# A helical minibinder for a phage capsid-like protein from Nitrosomonas

The starting design is a 67-residue, three-helix minibinder that lies across a helix and a neighbouring group of strands on its target, a phage capsid-like C-terminal domain-containing protein from Nitrosomonas. All structures and binding effects described here are computed, not measured.

Target sequence: MNQQMEKPSTNGEAVQKVMDAFTSFKASHDEKFNGLQEQADRLEEILNRPLNGIPKAEVSQPNRFAVTVSGKIVPVLGREDSLSNYFRPQPSYGEPEWNLEDFVRNSMGISSRSNSVLERGSSTVPEFLTSRIIDDIRAKNTLIKSGALTLPLDGKTVIGRIDTDPIAYLHAEGVDDIDLSLPVFSPVELDPGLIAVQIPLSVETVSDSSNLDLLLRTSIAAAVAKKLDTLGIAALLADANIPDSAIGEDTETWIGLITAAGSHIALNGDWPKAVISNAGDYTKRISQLGGDGHWVSKPPELLPMSDLFTTSMTAGKSIMGDFEKGLLLGMRQELRLEVVRWHQPGSASHLLVAYMRGAFYTVQPGSLYRQLKTVV

Starting design: SKSKEEMMQELKAIASELFRIMKENAKTPDQIRETQRYIDEFEEAYKNGFIGVQMWVIEDALEEAQS

Structure prediction before any mutation:
């Protein structure tokens, strides 16, 4: 009967045939992952082994949680939190650690730059290093600096909302008019898209660098942080549910910023906690001169507000509000690397491709709003 | 026989069949968007010649198709 009821099923036989073909492809071409699987197995064995009677790992306690639709409780990381401290496997004693330097050098080969049939250096990064790189990404990202929270993902996840203060939420539910203003708190499906970044490698850089590991880690984190910043800002500017400033006013002046903050207060009852501006607009705003020719400082009423900028923000636009309440970074805890030959004229002979899945999600758009400078 | 281009063509054949199945089974606007996202991700990886990325996209799409 299942074979005759193909419409209700997801074509299980057809999917299984594709799965079989993919498994066969992997078996034919995937020998390089054997070394990484053995490394991962060795790390698991070490983590489960008693370490001279000392506890296996330090565990920091998260102070924020989210509940998935399935009822699973997952940690939520704030700006000051560290993923590597929360999910920190204890390093093995006396065992060599996997590192980026060894991966890149092995993938480029000492003796040959010959065309390989197999993709050399495709690798899953161990969780301990992935966690450190995610922390570095978060430290460099403007949206995280503005207050956005991070939810580590292990797959597609659906959440109802993020609640950083359950007591404050219960206090607000006693008002019927508030219920009308928040009648739809739709589930947020966290299924982030692919982020792939490319880092040029040259034989000179790989051979001559005294600390290649740090160079690669920093380069990966900077590239991913910039990509996330670009994608996140674009998503916030396109979100239909984030209120627009009715004035659409000048992002280049303190008066325009105060006017937009006033609109935010009218909607939310609080000052915006942060603003993210275009870098050029920010520069013009801080370059204002008074009537006596001196710099106009940031108005005192705006001092508690974080004043951030990025090149990813469109000129004439800004986003402000409470990013801790309104915005969530969903980041899968998987990082994969690939070294690819690159036949570009110039100094680079290979590319290091780093790829992972991460995206920003607007979980409470009413807590944010956009200052738009419409074309005049 | 087993050049990078031959490996990529084999992956493209696998991905094309998977995406055809997923398109036929996509019922909601969300499923249609998700399927198109996987297609776009694969095409970008294919254009750039990134075999590891192509394989990861297929892995995630297979997991979605089985759910």
């Amino acid at each position: 009967m299942n074979q005759q009821m193909e419409k209700p099923s997801t074509n299980g036989e057809a999917v299984q045939k594709v799965m079989d073909a993919f498994t066969s492809f992997k078996a034919s071409h995937d020998e390089k992952f054997n070394g990484l699987q053995e490394q991962a197995d060795r790390l698991e064995e070490i983590l489960n082994r008693p370490l001279n009677g000392i506890p296996k790992a330090e565990v920091s306690q998260p102070n924020r949680f989210a509940v998935t639709v399935s009822g699973k409780i997952v940690p939520v990381l704030g700006r000051e939190d560290s993923l590597s401290n929360y999910f920190r496997p204890q390093p093995s004693y006396g065992e060599p650690e996997w590192n980026l330097e060894d991966f890149v050098r092995n993938s480029m080969g000492i003796s040959s730059r010959s065309n390989s049939v197999l993709e050399r250096g495709s690798s899953t990064v161990p969780e301990f290093l992935t966690s450190r790189i995610i922390d570095d990404i978060r430290a460099k990202n403007t949206l995280i600096k503005s207050g956005a929270l991070t939810l580590p993902l292990d797959g597609k996840t659906v959440i109802g909302r993020i609640d950083t203060d359950p007591i404050a939420y219960l206090h607000a539910e006693g008002v019927d008019d508030i219920d009308l203003s928040l009648p739809v708190f739709s589930p947020v499906e966290l299924d982030p898209g692919l982020i792939a970044v490319q880092i040029p490698l040259s034989v000179e850089t790989v051979s001559d660098s005294s600390n290649l590991d740090l160079l690669l880690r920093t380069s990966i984190a900077a590239a991913v942080a910039k990509k996330l910043d670009t994608l996140g800002i674009a998503a916030l500017l396109a979100d239909a549910n984030i209120p627009d400033s009715a004035i659409g006013e000048d992002t280049e002046t303190w008066i325009g910023l105060i006017t937009a903050a006033g609109s935010h207060i009218a909607l939310n009852g609080d000052w915006p906690k942060a603003v993210i501006s275009n870098a050029g607009d920010y520069t013009k705003r801080i370059s204002q001169l008074g009537g006596d020719g001196h710099w106009v400082s940031k108005p005192p009423e705006l001092l508690p507000m974080s004043d951030l900028f990025t090149t990813s923000m469109t000129a004439g636009k800004s986003i402000m509000g409470d990013f801790e309440k309104g915005l969530l970074l969903g980041m899968r805890q998987e990082l994969r690397l690939e070294v690819v030959r690159w036949h570009q004229p110039g100094s680079a002979s290979h590319l290091l491709v780093a790829y992972m899945r991460g995206a920003f999600y607007t979980v409470q758009p009413g807590s944010l709003y956009r200052q738009l400078k419409t074309v005049v | 026989s087993k050049s990078k281009e031959e490996m990529m063509q084999e992956l493209k054949a696998i991905a094309s069949e998977l995406f055809r199945i997923m398109k036929e089974n996509a019922k909601t606007p969300d499923q249609i968007r998700e399927t198109q996202r996987y297609i776009d991700e694969f095409e970008e990886a294919y254009k750039n010649g990134f075999i590891g990325v192509q394989m990861w996209v297929i892995e995630d799409a297979l997991e979605e198709a089985q759910s």

The binder's first helix runs along the target helix from Asn11 to His29. Its second helix faces the target loops bearing Lys156, Glu189 and Asp191. Its third lies between the target helix and the strands, meeting Phe22 on one side and Tyr355 and Arg357 on the other. Each variant is made from, and compared with, the best design so far, called the parent.

## The strands and the start of the target helix

D60G, in the binder's third helix, is predicted to bind far more loosely than the parent. Asp60 forms salt bridges with Arg332 and Arg357 on the target strands, whereas the glycine variant cannot be placed reliably on the target. Glycine offers these arginines no negative charge and also tends to destabilize helices, so either effect could contribute. Asp60 stays.

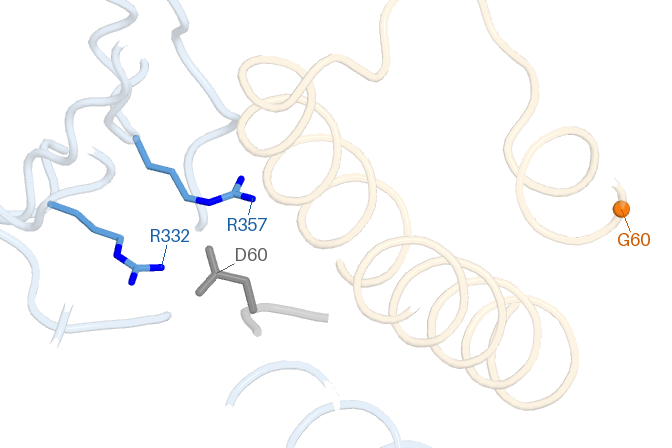
D60G laid onto the parent's pose, with the old side chain in gray, the new residue in orange, and target Arg332 and Arg357 in blue. Only one of the repeated predictions is pictured each time, with dashes for its possible hydrogen bonds; the description keeps to bonds found in a majority of the models.

According to the prediction, I21N + V57Y would make binding much weaker. In the parent, Ile21 of the first helix rests against target Ala14, while Val57 of the third only grazes target Leu194 and Arg357. The variant has no well-defined binding position. Asparagine may spoil a small hydrophobic contact, or tyrosine may crowd the strands, but the pair does not separate these possibilities. Neither change is kept.

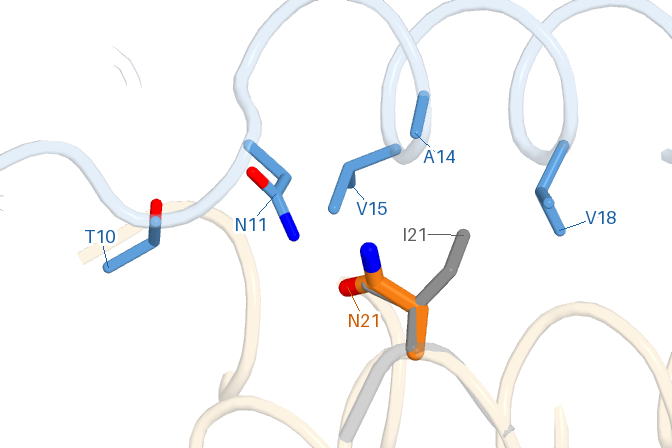
I21N laid onto the parent's pose, near target Asn11, Ala14 and Val18.

With I21M + R37E, predicted binding moves sharply downward. The parent's Arg37, in the second helix, forms a salt bridge with target Asp191, hydrogen-bonds to its backbone and lies against target Gly193. No dependable complex emerges for the variant. Glutamate would bring negative charge to an already acidic loop, a plausible cause, although methionine may also disturb the contact with target Ala14. The parent stands.

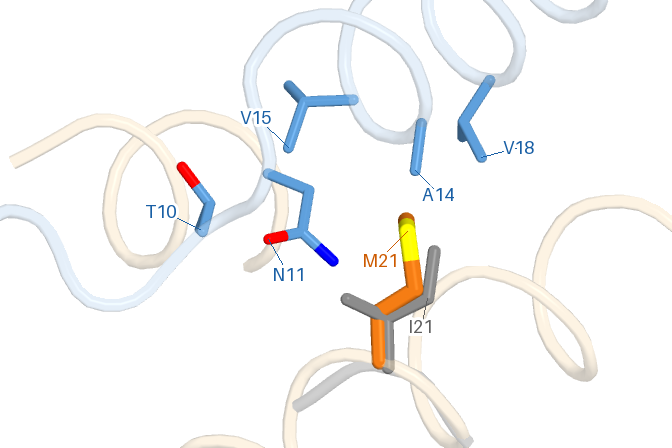
I21M with target Asn11, Ala14, Val15 and Val18.

## Around the binder's connecting loop

The computed effect of G49W is that binding gets far weaker. Gly49 sits in the loop before the binder's third helix and just brushes target Glu338 and Val340. With tryptophan there, the binder's placement becomes uncertain. The large ring probably lacks room, and it could displace binder residues 51 to 53, whose backbone hydrogen-bonds to target Glu338. The change is discarded.

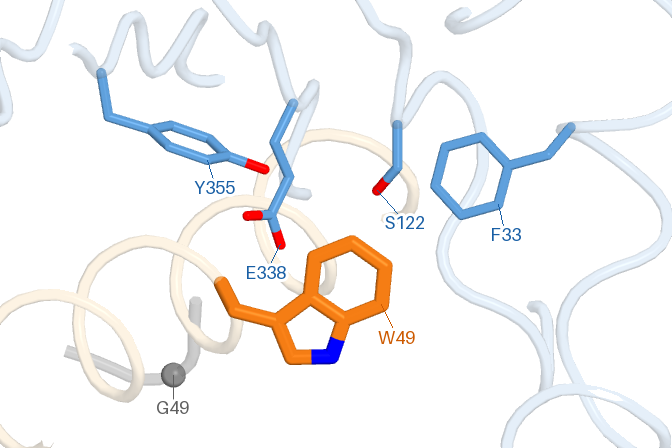
G49W laid onto the parent's pose, with target Phe33, Glu338 and Tyr355.

G49A + E64I is modelled as binding roughly on par with the parent. Ala49 still brushes target Val340, suggesting that this position accepts a small side chain. Near the end of the third helix, Ile64 replaces a salt bridge to target Lys156 with simple packing, and removes a negative charge from beside target Asp191. Binder Arg37 also gains packing against that aspartate. Gains and losses may cancel, and the parent is retained.

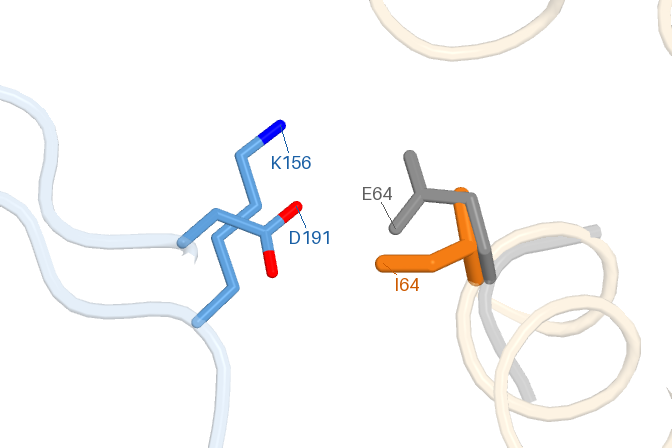
E64I beside target Lys156 and Asp191.

On this prediction, E41K + V53D would weaken binding greatly. Glu41, in the binder's second helix, pairs with target Arg357 and both touches target Leu194 and hydrogen-bonds to its backbone. Val53, in the third helix, lies against target Tyr355. The variant yields no trustworthy arrangement, but both changes look electrostatically unfavorable: lysine would face an arginine, and aspartate would occupy a hydrophobic contact near target Glu338. Their separate costs are unknown, and neither is carried forward.

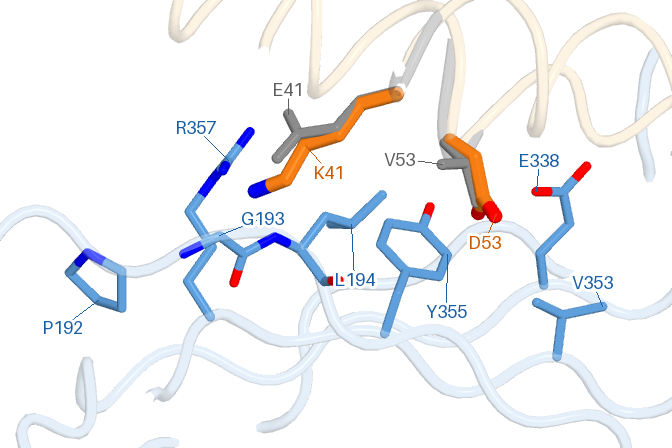
E41K + V53D laid onto the parent's pose, among target Leu194, Glu338, Tyr355 and Arg357.

## Along the target helix

For L62E, the direction of computed binding is steeply downward. Leu62, in the third helix, nestles against target Val18, Met19 and Phe22, while the glutamate variant finds no convincing position. Burying a carboxylate on this nonpolar surface would strip away its water without supplying a partner, which probably explains the loss. Leu62 remains.

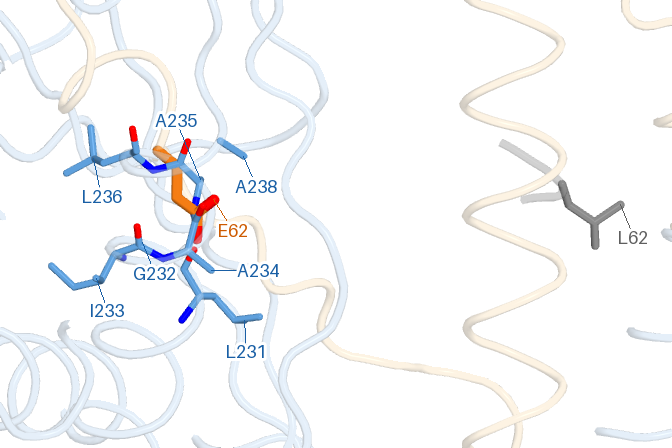
L62E laid onto the parent's pose, shown with target residues including Leu231, Ile233 and Ala235.

The expected effect of K2W is that binding gets neither appreciably stronger nor weaker. Both lysine and tryptophan touch target His29 from the loop at the binder's N terminus. The larger ring finds no additional partner, so this peripheral position seems to matter little. The parent keeps Lys2.

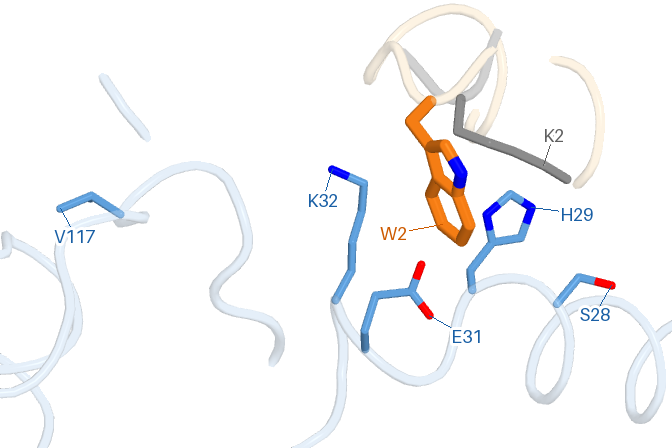
K2W with target Ser28, His29 and Lys32.

## The arginines of the target strands

D60W is predicted to leave the binder far looser than the parent. Tryptophan cannot reproduce the aspartate's salt bridges to target Arg332 and Arg357, and the variant has no reliable docking geometry. Since the smallest and largest residues both fare badly here, the simplest inference is that the negative charge matters. Asp60 is again retained.

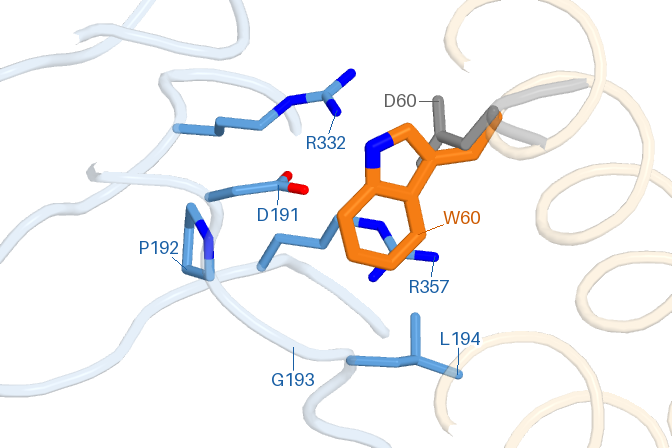
D60W laid onto the parent's pose, with target Leu194, Arg332 and Arg357.

By the calculation, E59W would make binding weaker. Glu59, in the third helix, links two parts of the target, lying against Phe22 while forming a salt bridge with Arg336. Trp59 preserves only the contact with the phenylalanine. Aromatic packing apparently does not repay the lost charge pair, and the change is dropped.

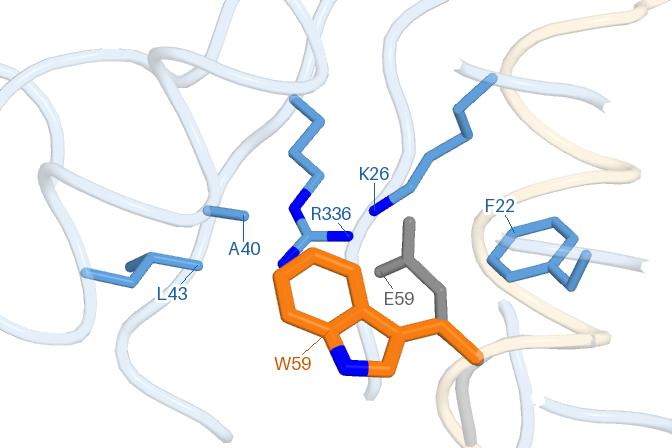
E59W with target Phe22, Lys26 and Arg336.

## The target's acidic loop and the far end of its helix

With E34L, predicted binding moves upward. Glu34, in the second helix, forms a salt bridge with target Lys156 but also sits close to target Glu189 and Asp191. Leu34 gives up the bridge and rests against Asp191 instead. Relief from repulsion, together with this packing, seems to outweigh the loss: a salt bridge must be judged along with the charges around it. This variant becomes the parent.

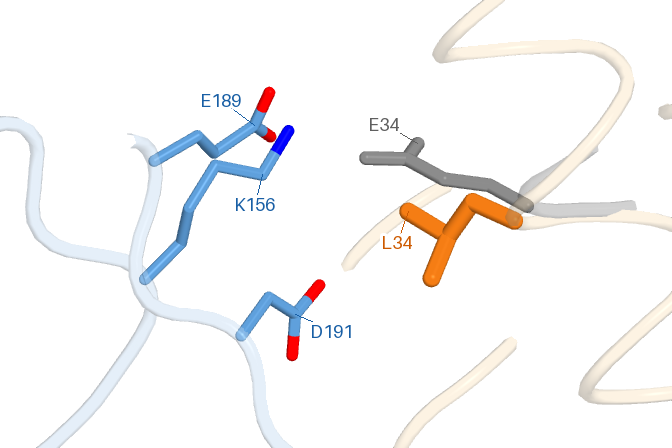
E34L among target Lys156, Glu189 and Asp191.

The modelled effect of M7H + D30R is that binding gets stronger. In the first helix, Met7 touches target Phe25, His29 and Phe33; His7 keeps the first two and adds a hydrogen bond to His29. In the second helix, Asp30 lies near the like charge of target Glu189, whereas Arg30 packs against that residue and target Lys156 and forms a salt bridge with target Asp191. Binder Arg33 also gains a bridge to Glu189.

There are costs. Arg30 brings its positive charge near target Lys156, binder Arg37 loses its bridge to target Asp191, and binder Lys2 and Ile51 lose contact with target His29 and Phe33, respectively. Better charge matching and the new hydrogen bond may both help, but neither change is tested alone. Both join Leu34 in the new parent.

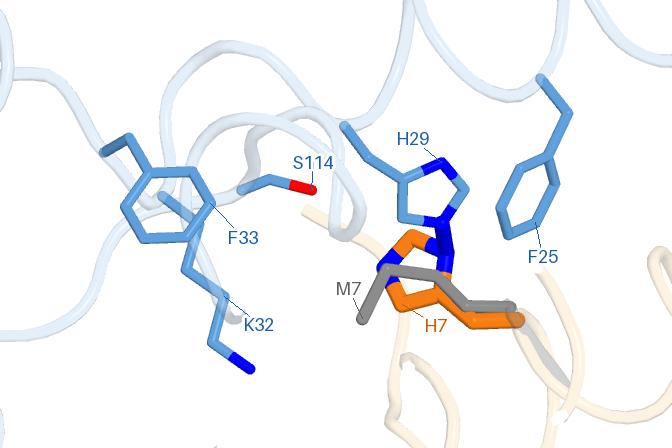
M7H with target Phe25, His29, Lys32 and Phe33.

L34F is computed to bind more loosely than this parent. Leu34 touches only target Asp191, while Phe34 also reaches target Glu189. Binder Arg37 regains its bridge to Asp191, but binder Arg30 and Arg33 lose theirs to the acidic loop, and Arg30 no longer touches target Lys156. The ring appears to gain packing at the expense of its neighbours' charge pairs. Leucine is kept.

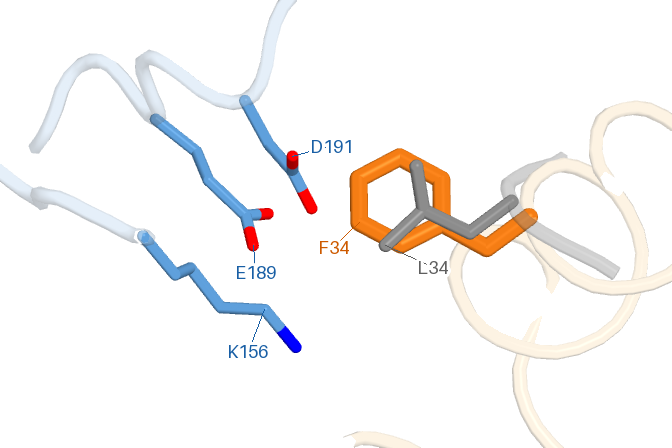
L34F among target Lys156, Glu189 and Asp191.

## The face of the target strands

On this prediction, W56F would make binding stronger. Trp56, in the third helix, contacts target Leu194, Glu334, Arg336, Tyr355, Met356 and Arg357. Phe56 retains all but Glu334, and binder Phe50 gains a contact with target Leu351. The smaller ring may let the binder settle more comfortably onto the strands, although the contacts alone do not establish this. The change is carried forward.

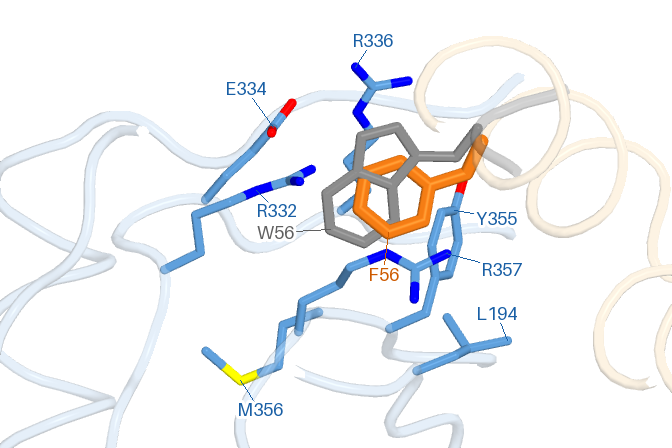
W56F with target Leu194, Glu334, Arg336, Tyr355 and Arg357.

## The interface as a whole

The highest-ranked design carries M7H + D30R + E34L + W56F and is predicted to bind far better than the starting design.

Final design: SKSKEEHMQELKAIASELFRIMKENAKTPRQIRLTQRYIDEFEEAYKNGFIGVQMFVIEDALEEAQS

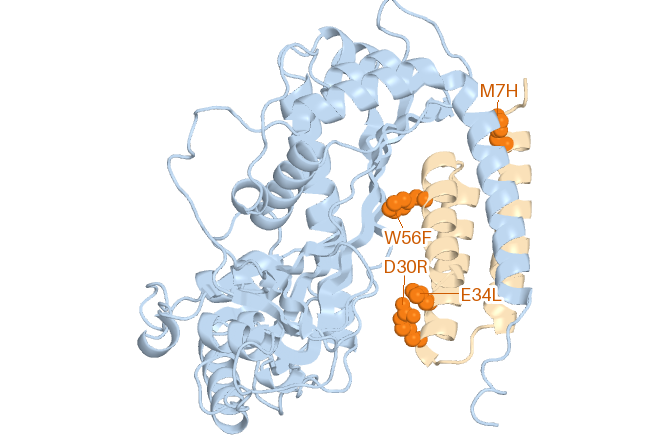
The whole final complex, with the target in pale blue, the binder in pale orange, and side chains that differ from the start as orange spheres.

Against the target helix, the predictions favor a nonpolar surface, most clearly binder Leu62. Binder Leu11, Ile14, Met55 and Ile58 also surround target Phe22, though they are not varied here. Against the strands, phenylalanine is preferred to tryptophan at binder position 56, with Phe50 and Val53 supplying further packing and a small residue at position 49.

The favored charges mirror those of the target. Binder Glu41, Glu59 and Asp60 meet the strand arginines, with the last two supported by single changes. Binder Arg30, Arg33 and Arg37 face the acidic loop, beside an uncharged, moderately sized residue such as leucine at position 34. The predictions argue against adding acids near that loop, burying charge in the hydrophobic contacts, placing large rings at binder positions 34 or 49, and removing the carboxylates that pair with the target's arginines.